# Designing a minibinder for an anti-sigma-factor antagonist

The target is an anti-sigma-factor antagonist from Verrucomicrobiota.

Target sequence: MPSTPPVFLVNAHHEPVVVRVHGRATLHNSAPLKRFFQRLVEQGRRQFVLDFHDCTGVDSTFLGIIAGTSMQLLQAKPQGTLTLVRMNERVKELVTNLGLHKLPTVQLAKVDGYKPGAKDEVLPSEKLSEKEGARMILQAHENLVEIDASNRSKFQDVIAFLKSQTE

Starting binder sequence: SIKERIISRALLSLKYIFYYHLGYDEVAEKFESARKSGDKDEIRAAIKAAEKVLDKLSGLGKIIAKNAIQLLKLILDLINQ

The two are predicted to dock like this:
Amino acid sequence: MPSTPPVFLVNAHHEPVVVRVHGRATLHNSAPLKRFFQRLVEQGRRQFVLDFHDCTGVDSTFLGIIAGTSMQLLQAKPQGTLTLVRMNERVKELVTNLGLHKLPTVQLAKVDGYKPGAKDEVLPSEKLSEKEGARMILQAHENLVEIDASNRSKFQDVIAFLKSQTE
Amino acid sequence: SIKERIISRALLSLKYIFYYHLGYDEVAEKFESARKSGDKDEIRAAIKAAEKVLDKLSGLGKIIAKNAIQLLKLILDLINQ
Repeated sequence: MPSTPPVFLVNAHHEPVVVRVHGRATLHNSAPLKRFFQRLVEQGRRQFVLDFHDCTGVDSTFLGIIAGTSMQLLQAKPQGTLTLVRMNERVKELVTNLGLHKLPTVQLAKVDGYKPGAKDEVLPSEKLSEKEGARMILQAHENLVEIDASNRSKFQDVIAFLKSQTE
Repeated sequence: SIKERIISRALLSLKYIFYYHLGYDEVAEKFESARKSGDKDEIRAAIKAAEKVLDKLSGLGKIIAKNAIQLLKLILDLINQ
């Protein structure tokens, strides 16, 4: 349905690259963000901000995409950063429970000096096939296990199911 | 007991699915409460709450949750025989 409100608004004109999250960022809508991050890191972008001010919720697939980008930035030369700002208490709880704050490329910061611009662009939605969706979700959860092994017990049943769907 | 451990693992898996994967905290908390108490009425109430949410889901999230609920029901049926 093309009538759903946009979830991701992006500004890549300068550094840092800024992504604003509106509403819920979930397995249903995070594919375009995954590709956006991959492309920009491959193009040499190294400084990213995620702004959660208008975010009402996230899931483990979204956070697994963030973990993947953060690991890519950790290994990049020069090394990059991903700064998370203006999270509500629920989003912060999920971020810390899944161990994203432990990655050296992830910074949890108060908003000082950053001001969202009116020139943010809508990141258009993507439709994935069921198999493509399953691969994305599987990779996201494997990323979460890689950053913190205790996540294995949280996601082992989901991972096993998704492997059966993609092989 | 082995039976109690099997039920507890299934309840924990459903808590994690609803809390982390689907984002339905109230349902996840029902599974955690049922896991801690071991009360069969609490388990049935958690299943009922999850099934109401299941009607609102689609795609892989629905399939994962549905399969996990059906497995728990099967475990409960086998143990009660």

Every structure and every change in binding described here is computed, not measured.

## Helix 1 of the binder

How would you characterise the impact of S13T, in the binder's first helix, on the bound state?

Result: The bound state is predicted to be greatly destabilised, so the starting design remains the incumbent. Binder S13 hydrogen-bonds to target D157, whereas the variant cannot be placed reliably on the target. Threonine keeps a hydroxyl, but its extra methyl may crowd the site or suit the helix less well.

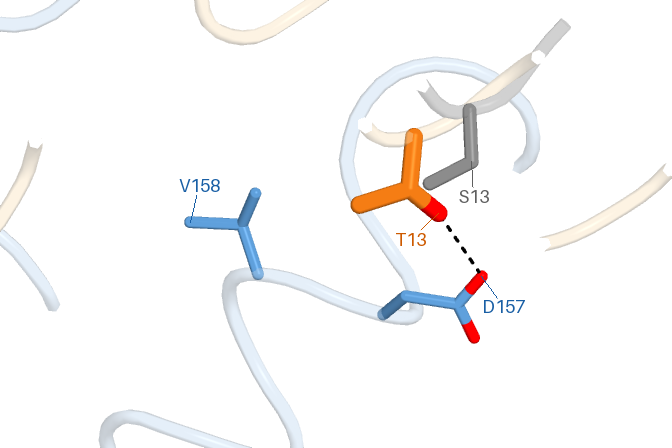
Binder S13T near target D157 and V158, with the old side chain gray, the new one orange and target residues blue. The close-ups each come from a single predicted structure, whose polar contacts are dashed; a bond that most other predictions lack is treated as absent in the text.

What's the verdict on Y20H, further along this helix?

Result: Very unfavourable, with much weaker predicted binding. Binder Y20 lies against target L94, N97, L98, K154 and F155, while its backbone hydrogen-bonds to target S60. Histidine yields no dependable binding pose, perhaps because its smaller, more polar ring fills this largely hydrophobic pocket poorly.

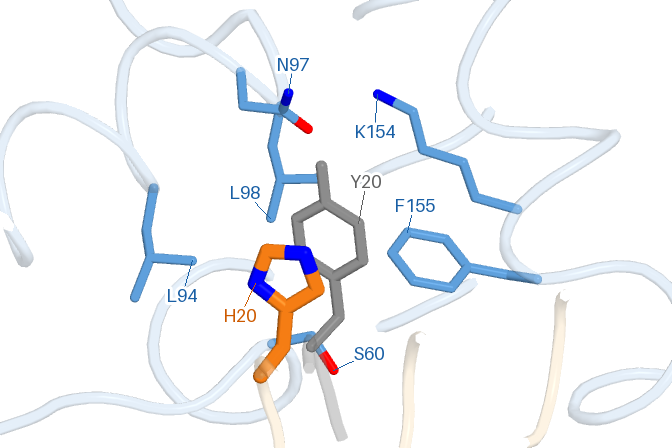
Binder Y20H among target S60, L94, N97, L98, K154 and F155.

Could you tell me whether the Y20R variant loses or gains affinity relative to the incumbent?

Result: It loses a great deal of predicted affinity. The tyrosine's contacts give way to an uncertain placement. Arginine has the reach, but a flexible, positive side chain is probably a poor match for the target's leucines and K154.

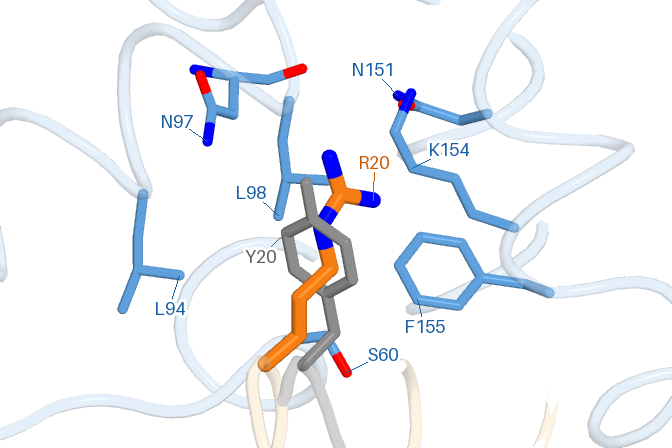
Binder Y20R laid onto the earlier design's pose, near target L94, L98, N151, K154 and F155.

How does S13E affect the bound state?

Result: The modelled bound state is strongly destabilised, and no trustworthy pose emerges. Glutamate would put a negative charge where serine hydrogen-bonds to the acidic target D157. Repulsion is plausible, although the threonine result suggests that even modest extra bulk is unwelcome.

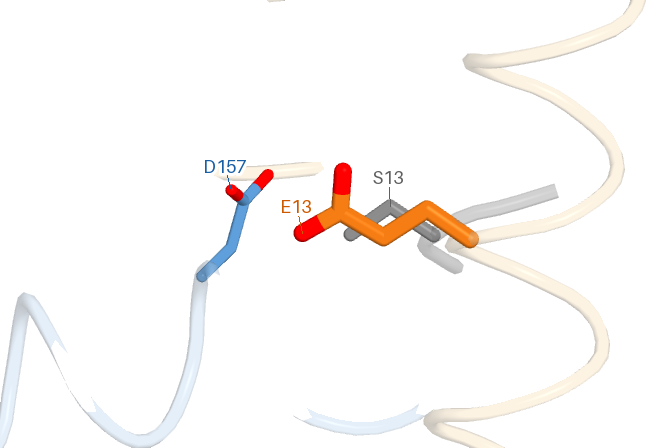
Binder S13E beside target D157.

What's the verdict on L22Q, at the end of helix 1?

Result: Highly unfavourable, with far weaker binding expected and no well-defined pose. Binder L22 hydrogen-bonds to target R24 through its backbone, which glutamine could also do. The contacts therefore don't explain the loss; the leucine may support the binder's own fold.

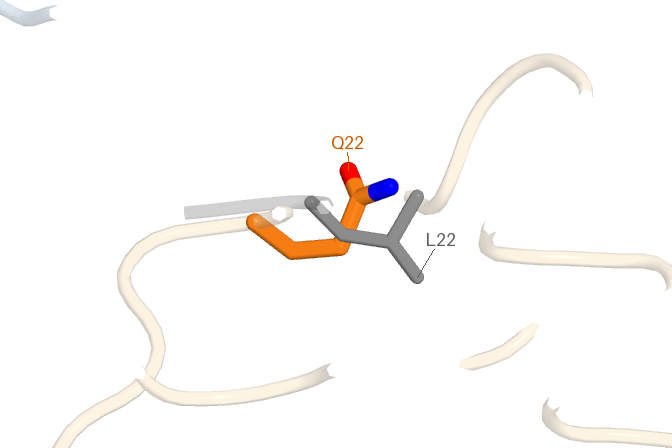
Binder L22Q, with no target residue close enough to be drawn.

## Helix 4 and the neighbouring surface

Does the G61W variant, near the start of the binder's fourth helix, lose or gain affinity?

Result: It is predicted to lose heavily. Binder G61 only grazes target L27, and with tryptophan there the complex has no reliable arrangement. The large ring probably needs more room than this spot offers.

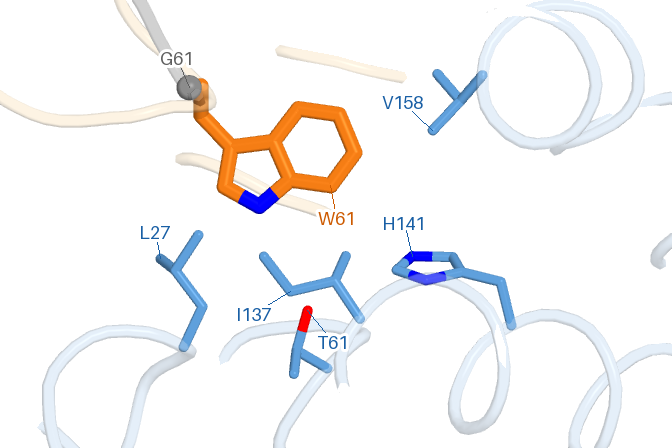
Binder G61W near target L27, T61, I137, H141 and V158.

How would you characterise the impact of L60P, one position earlier?

Result: The bound state is predicted to be greatly stabilised, and this variant becomes the incumbent. Binder L60 rests against target A134 and F161, but P60 sits against the target's loop residues L27 and H28. Binder I63 and I64 give up their contacts with target F161, and I64 also leaves V158. In exchange, binder I17 meets target V158, and binder H21 meets H141 and F155.

Proline often disrupts the middle of a helix but is readily accommodated at its beginning. Here it may stiffen the start of helix 4 and seat the binder more snugly.

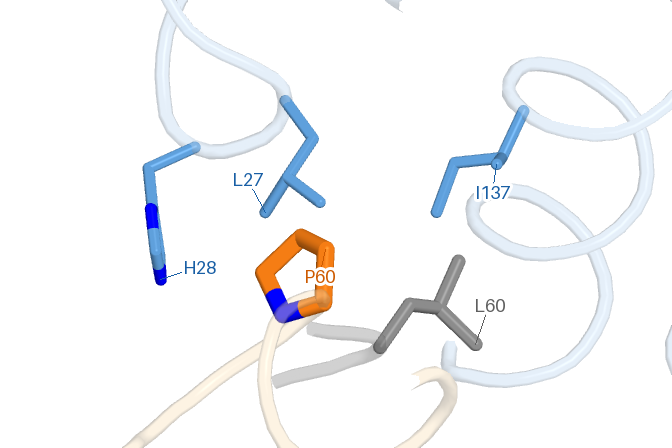
Binder L60P near target L27, H28 and I137, with the old binder laid onto the new pose.

What's the verdict on H21N, back in helix 1?

Result: Very unfavourable, with much weaker computed binding. Binder H21 hydrogen-bonds to target H141 and nestles against H141, F155 and V158. Asparagine merely brushes target R24 and D59, and the pose shifts. New contacts, including a salt bridge from binder R9 to target D157, do not compensate. A small polar side chain seems unable to cover this hydrophobic patch.

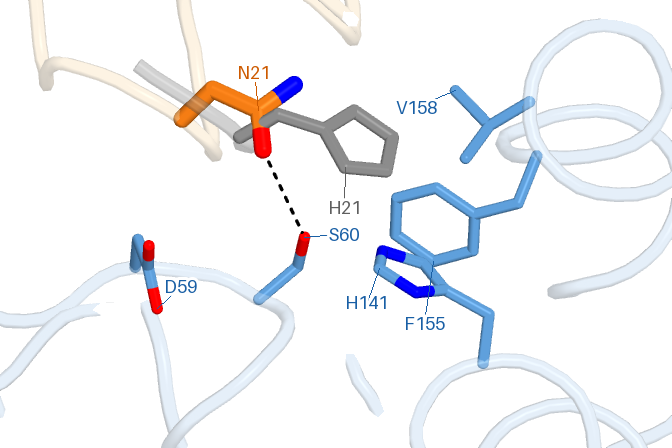
Binder H21N near target D59, S60, H141, F155 and V158.

Could you say whether K62R, in helix 4, loses or gains affinity?

Result: There is no clear predicted gain or loss, and the incumbent stays. Neither lysine nor arginine makes lasting contact with the target, and the swap preserves the positive charge.

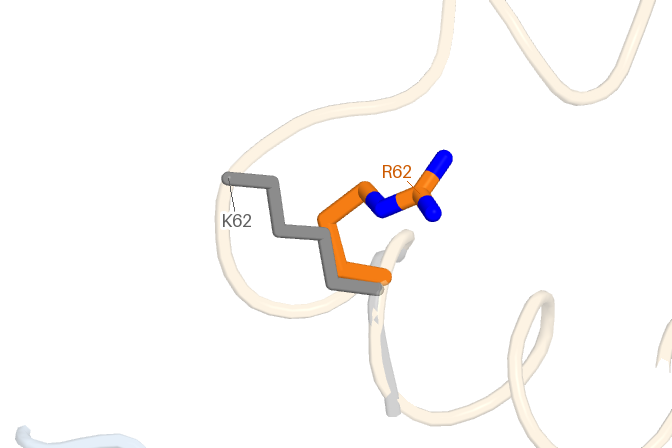
Binder K62R, with no target residue within drawing range.

How does D25K, in the binder's second helix, affect the bound state?

Result: The modelled bound state is destabilised. Binder D25 forms a salt bridge with target R90, while lysine pairs with target E93 instead. Binder H21 also loses its packing against target H141 and F155, though some contacts appear elsewhere. Salt bridges are evidently not interchangeable, and the one to R90 may hold the binder in a better position.

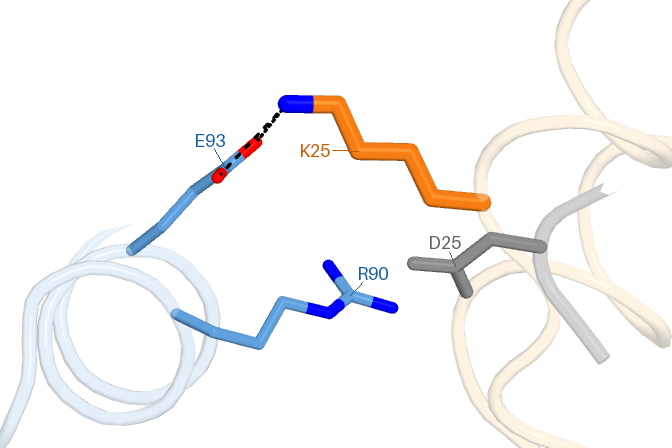
Binder D25K beside target R90 and E93.

What's the verdict on G61A, in helix 4?

Result: Favourable: predicted binding improves, and the incumbent now carries L60P/G61A. Like glycine, alanine only skims target L27 and H28. Binder I63 gains contact with target L162, while binder S58 loses a backbone hydrogen bond to H28. Alanine favours a helix more than glycine does, so it may steady helix 4 while fitting where tryptophan apparently cannot.

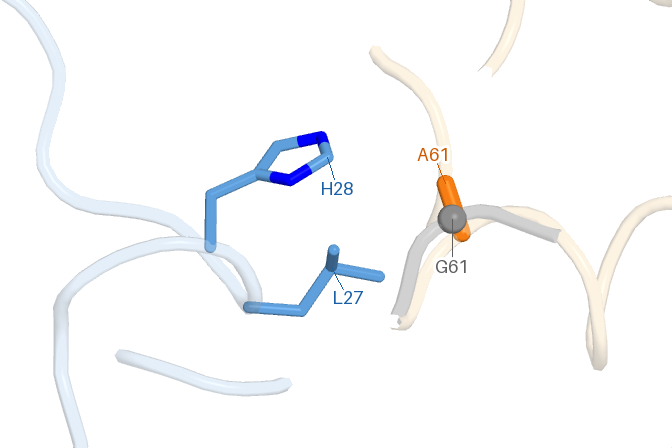
Binder G61A next to target L27 and H28.

## The pocket around target L94 and F155

Does the Y20L variant lose or gain affinity relative to the incumbent?

Result: It loses much of its predicted affinity. In the incumbent, binder Y20 still contacts target L94, L98, K154 and F155 and hydrogen-bonds to S60 through its backbone. Leucine gives no convincing pose. It is shorter and lacks both ring and hydroxyl, which suggests that being hydrophobic is not enough.

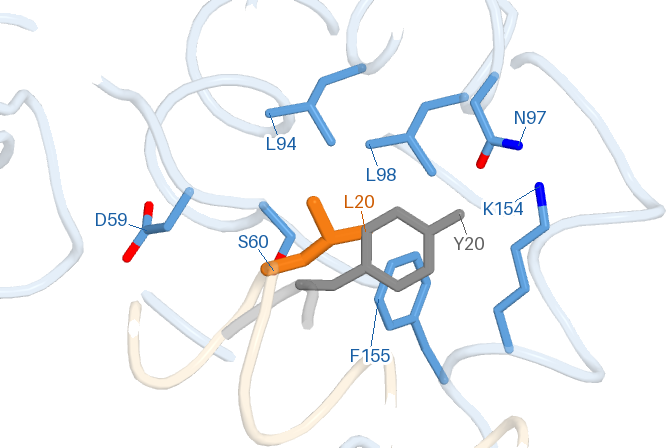
Binder Y20L among target D59, S60, L94, N97, L98, K154 and F155.

How would you characterise the impact of Y20W?

Result: The bound state is predicted to be severely destabilised. Tryptophan keeps the tyrosine's contacts and also presses against target S60 and N97, but binder Y19 loses its hydrogen bond to target E93. These changes hardly explain so large a drop. Taken with histidine, arginine and leucine, the result suggests a pocket that needs tyrosine's particular shape and chemistry.

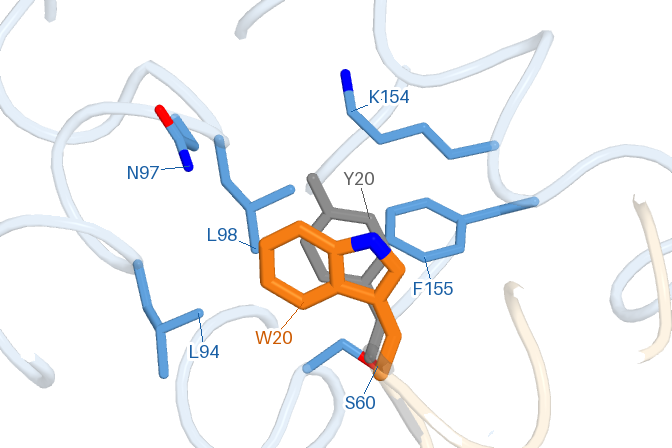
Binder Y20W among target S60, L94, N97, L98, K154 and F155.

## Around target E130 and R90

What's the verdict on K66N, in helix 4?

Result: Strongly unfavourable, with far weaker predicted binding. Binder K66 forms a salt bridge with target E130 and lies against F161, whereas asparagine keeps no regular contact. The hydrogen bonds from binder Y19 to target R90 and from binder H21 to target H141 also disappear, although binder I64 picks up target V158 and F161. Lysine probably contributes both its charge and its long hydrocarbon stem.

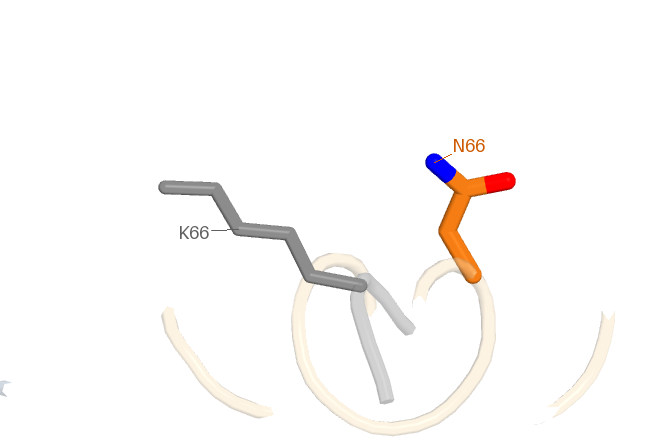
Binder K66N, with the old binder laid onto the new pose and no target residue near enough to draw.

Could you tell me whether D25G, in helix 2, loses or gains affinity?

Result: It loses affinity by a wide predicted margin. The salt bridge to target R90 vanishes with nothing in its place, and binder P60 comes away from target L27 and H28. As with lysine, losing the R90 pairing seems costly, and glycine may also loosen the helix.

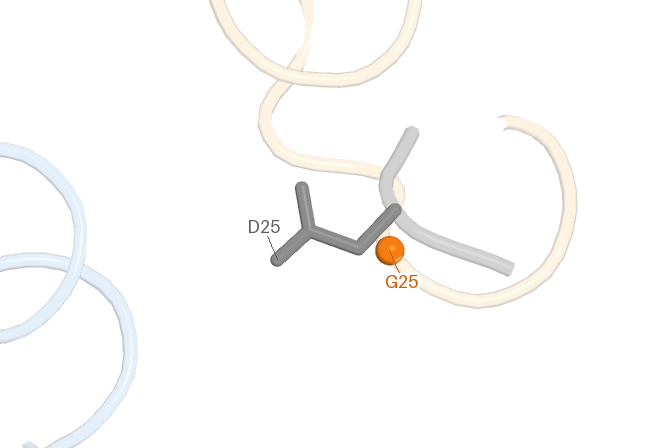
Binder D25G, with the old binder laid onto the new pose and no target residue in range.

## Around target H141 and H28

How does H21I, in helix 1, affect the bound state?

Result: The modelled bound state is stabilised, and the incumbent becomes H21I/L60P/G61A. Isoleucine gives up the hydrogen bond to target H141 but still fits against H141, F155 and V158. Binder I64 gains target I137 and L162, while binder I17 leaves V158. Read alongside H21N, this suggests that nonpolar coverage matters more here than hydrogen bonding.

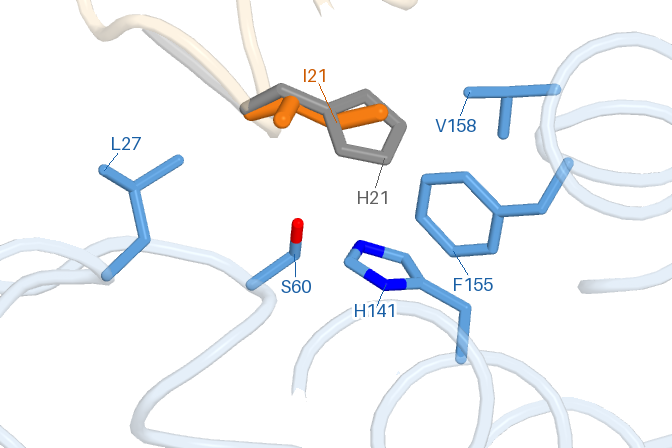
Binder H21I near target L27, S60, H141, F155 and V158.

What's the verdict on S58D, in the binder loop before helix 4?

Result: Neutral. Predicted binding is essentially unchanged, and the mutation is not kept. Serine and aspartate both make only glancing contact with target H28, so the added charge seems to find no useful partner.

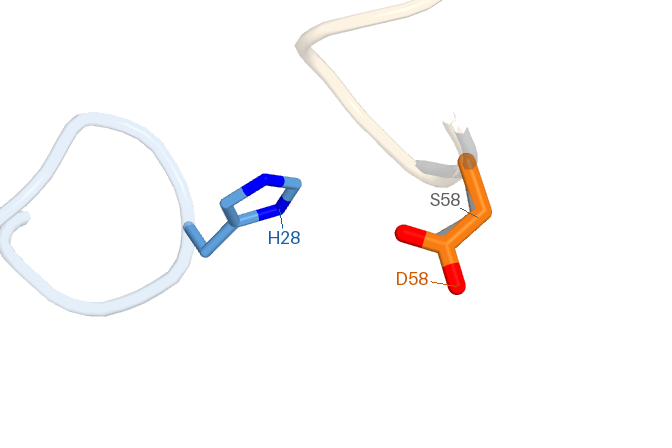
Binder S58D beside target H28.

Does the I75V variant, further along helix 4, lose or gain affinity?

Result: Neither, to any clear degree, in the prediction, so the incumbent stands. Neither side chain engages the target consistently, and the binder appears to tolerate the slightly smaller one.

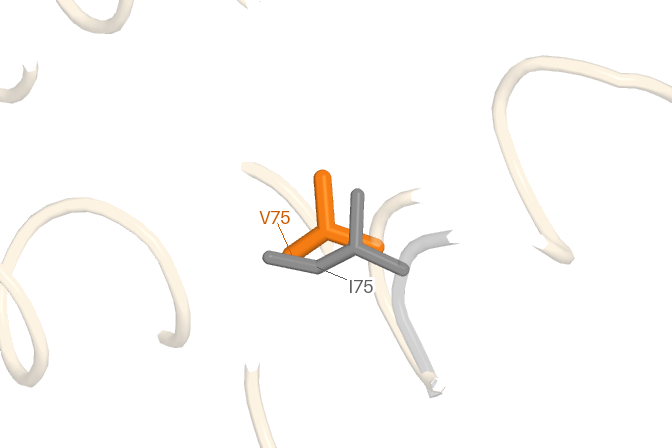
Binder I75V, with no target residue close enough to show.

## The interface as a whole

The best design overall is H21I/L60P/G61A. It is predicted to bind far better than the starting design, with a confidently modelled interface.

Final binder sequence: SIKERIISRALLSLKYIFYYILGYDEVAEKFESARKSGDKDEIRAAIKAAEKVLDKLSGPAKIIAKNAIQLLKLILDLINQ

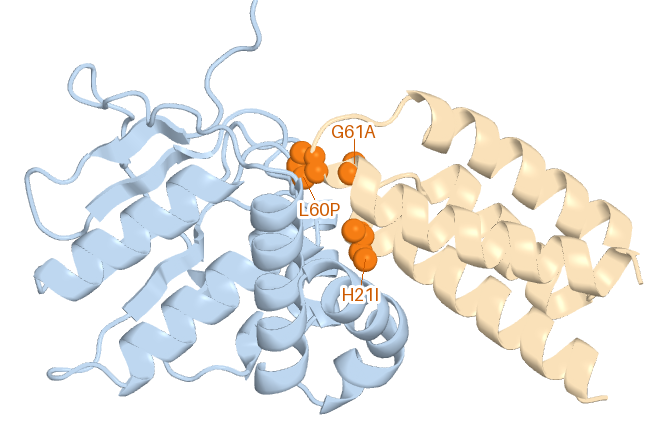
The whole final complex, with the target pale blue, the binder pale orange and the side chains that differ from the start as orange spheres.

In helix 1, the predictions favour tyrosine at binder position 20, in the pocket formed by target L94, L98, K154 and F155, and a nonpolar isoleucine at 21 against H141, F155 and V158. Binder Y19 hydrogen-bonds to target R90 and E93, and binder R9 pairs with D157, though neither position is tested by mutation.

In helix 4, they favour proline at 60 against target L27 and H28, followed by a small alanine at 61. Binder I63 and I64, also untested, cover the hydrophobic surface of target A134, I137, F161 and L162. The preferred charges are an acidic binder D25 for target R90 and a long, basic binder K66 for target E130.

The conservative or peripheral swaps at binder positions 58, 62 and 75 make little predicted difference. The predictions argue against replacing Y20, enlarging S13, putting a small polar residue at 21 or glutamine at 22, adding a bulky ring at 61, or removing the charge at 25 or 66.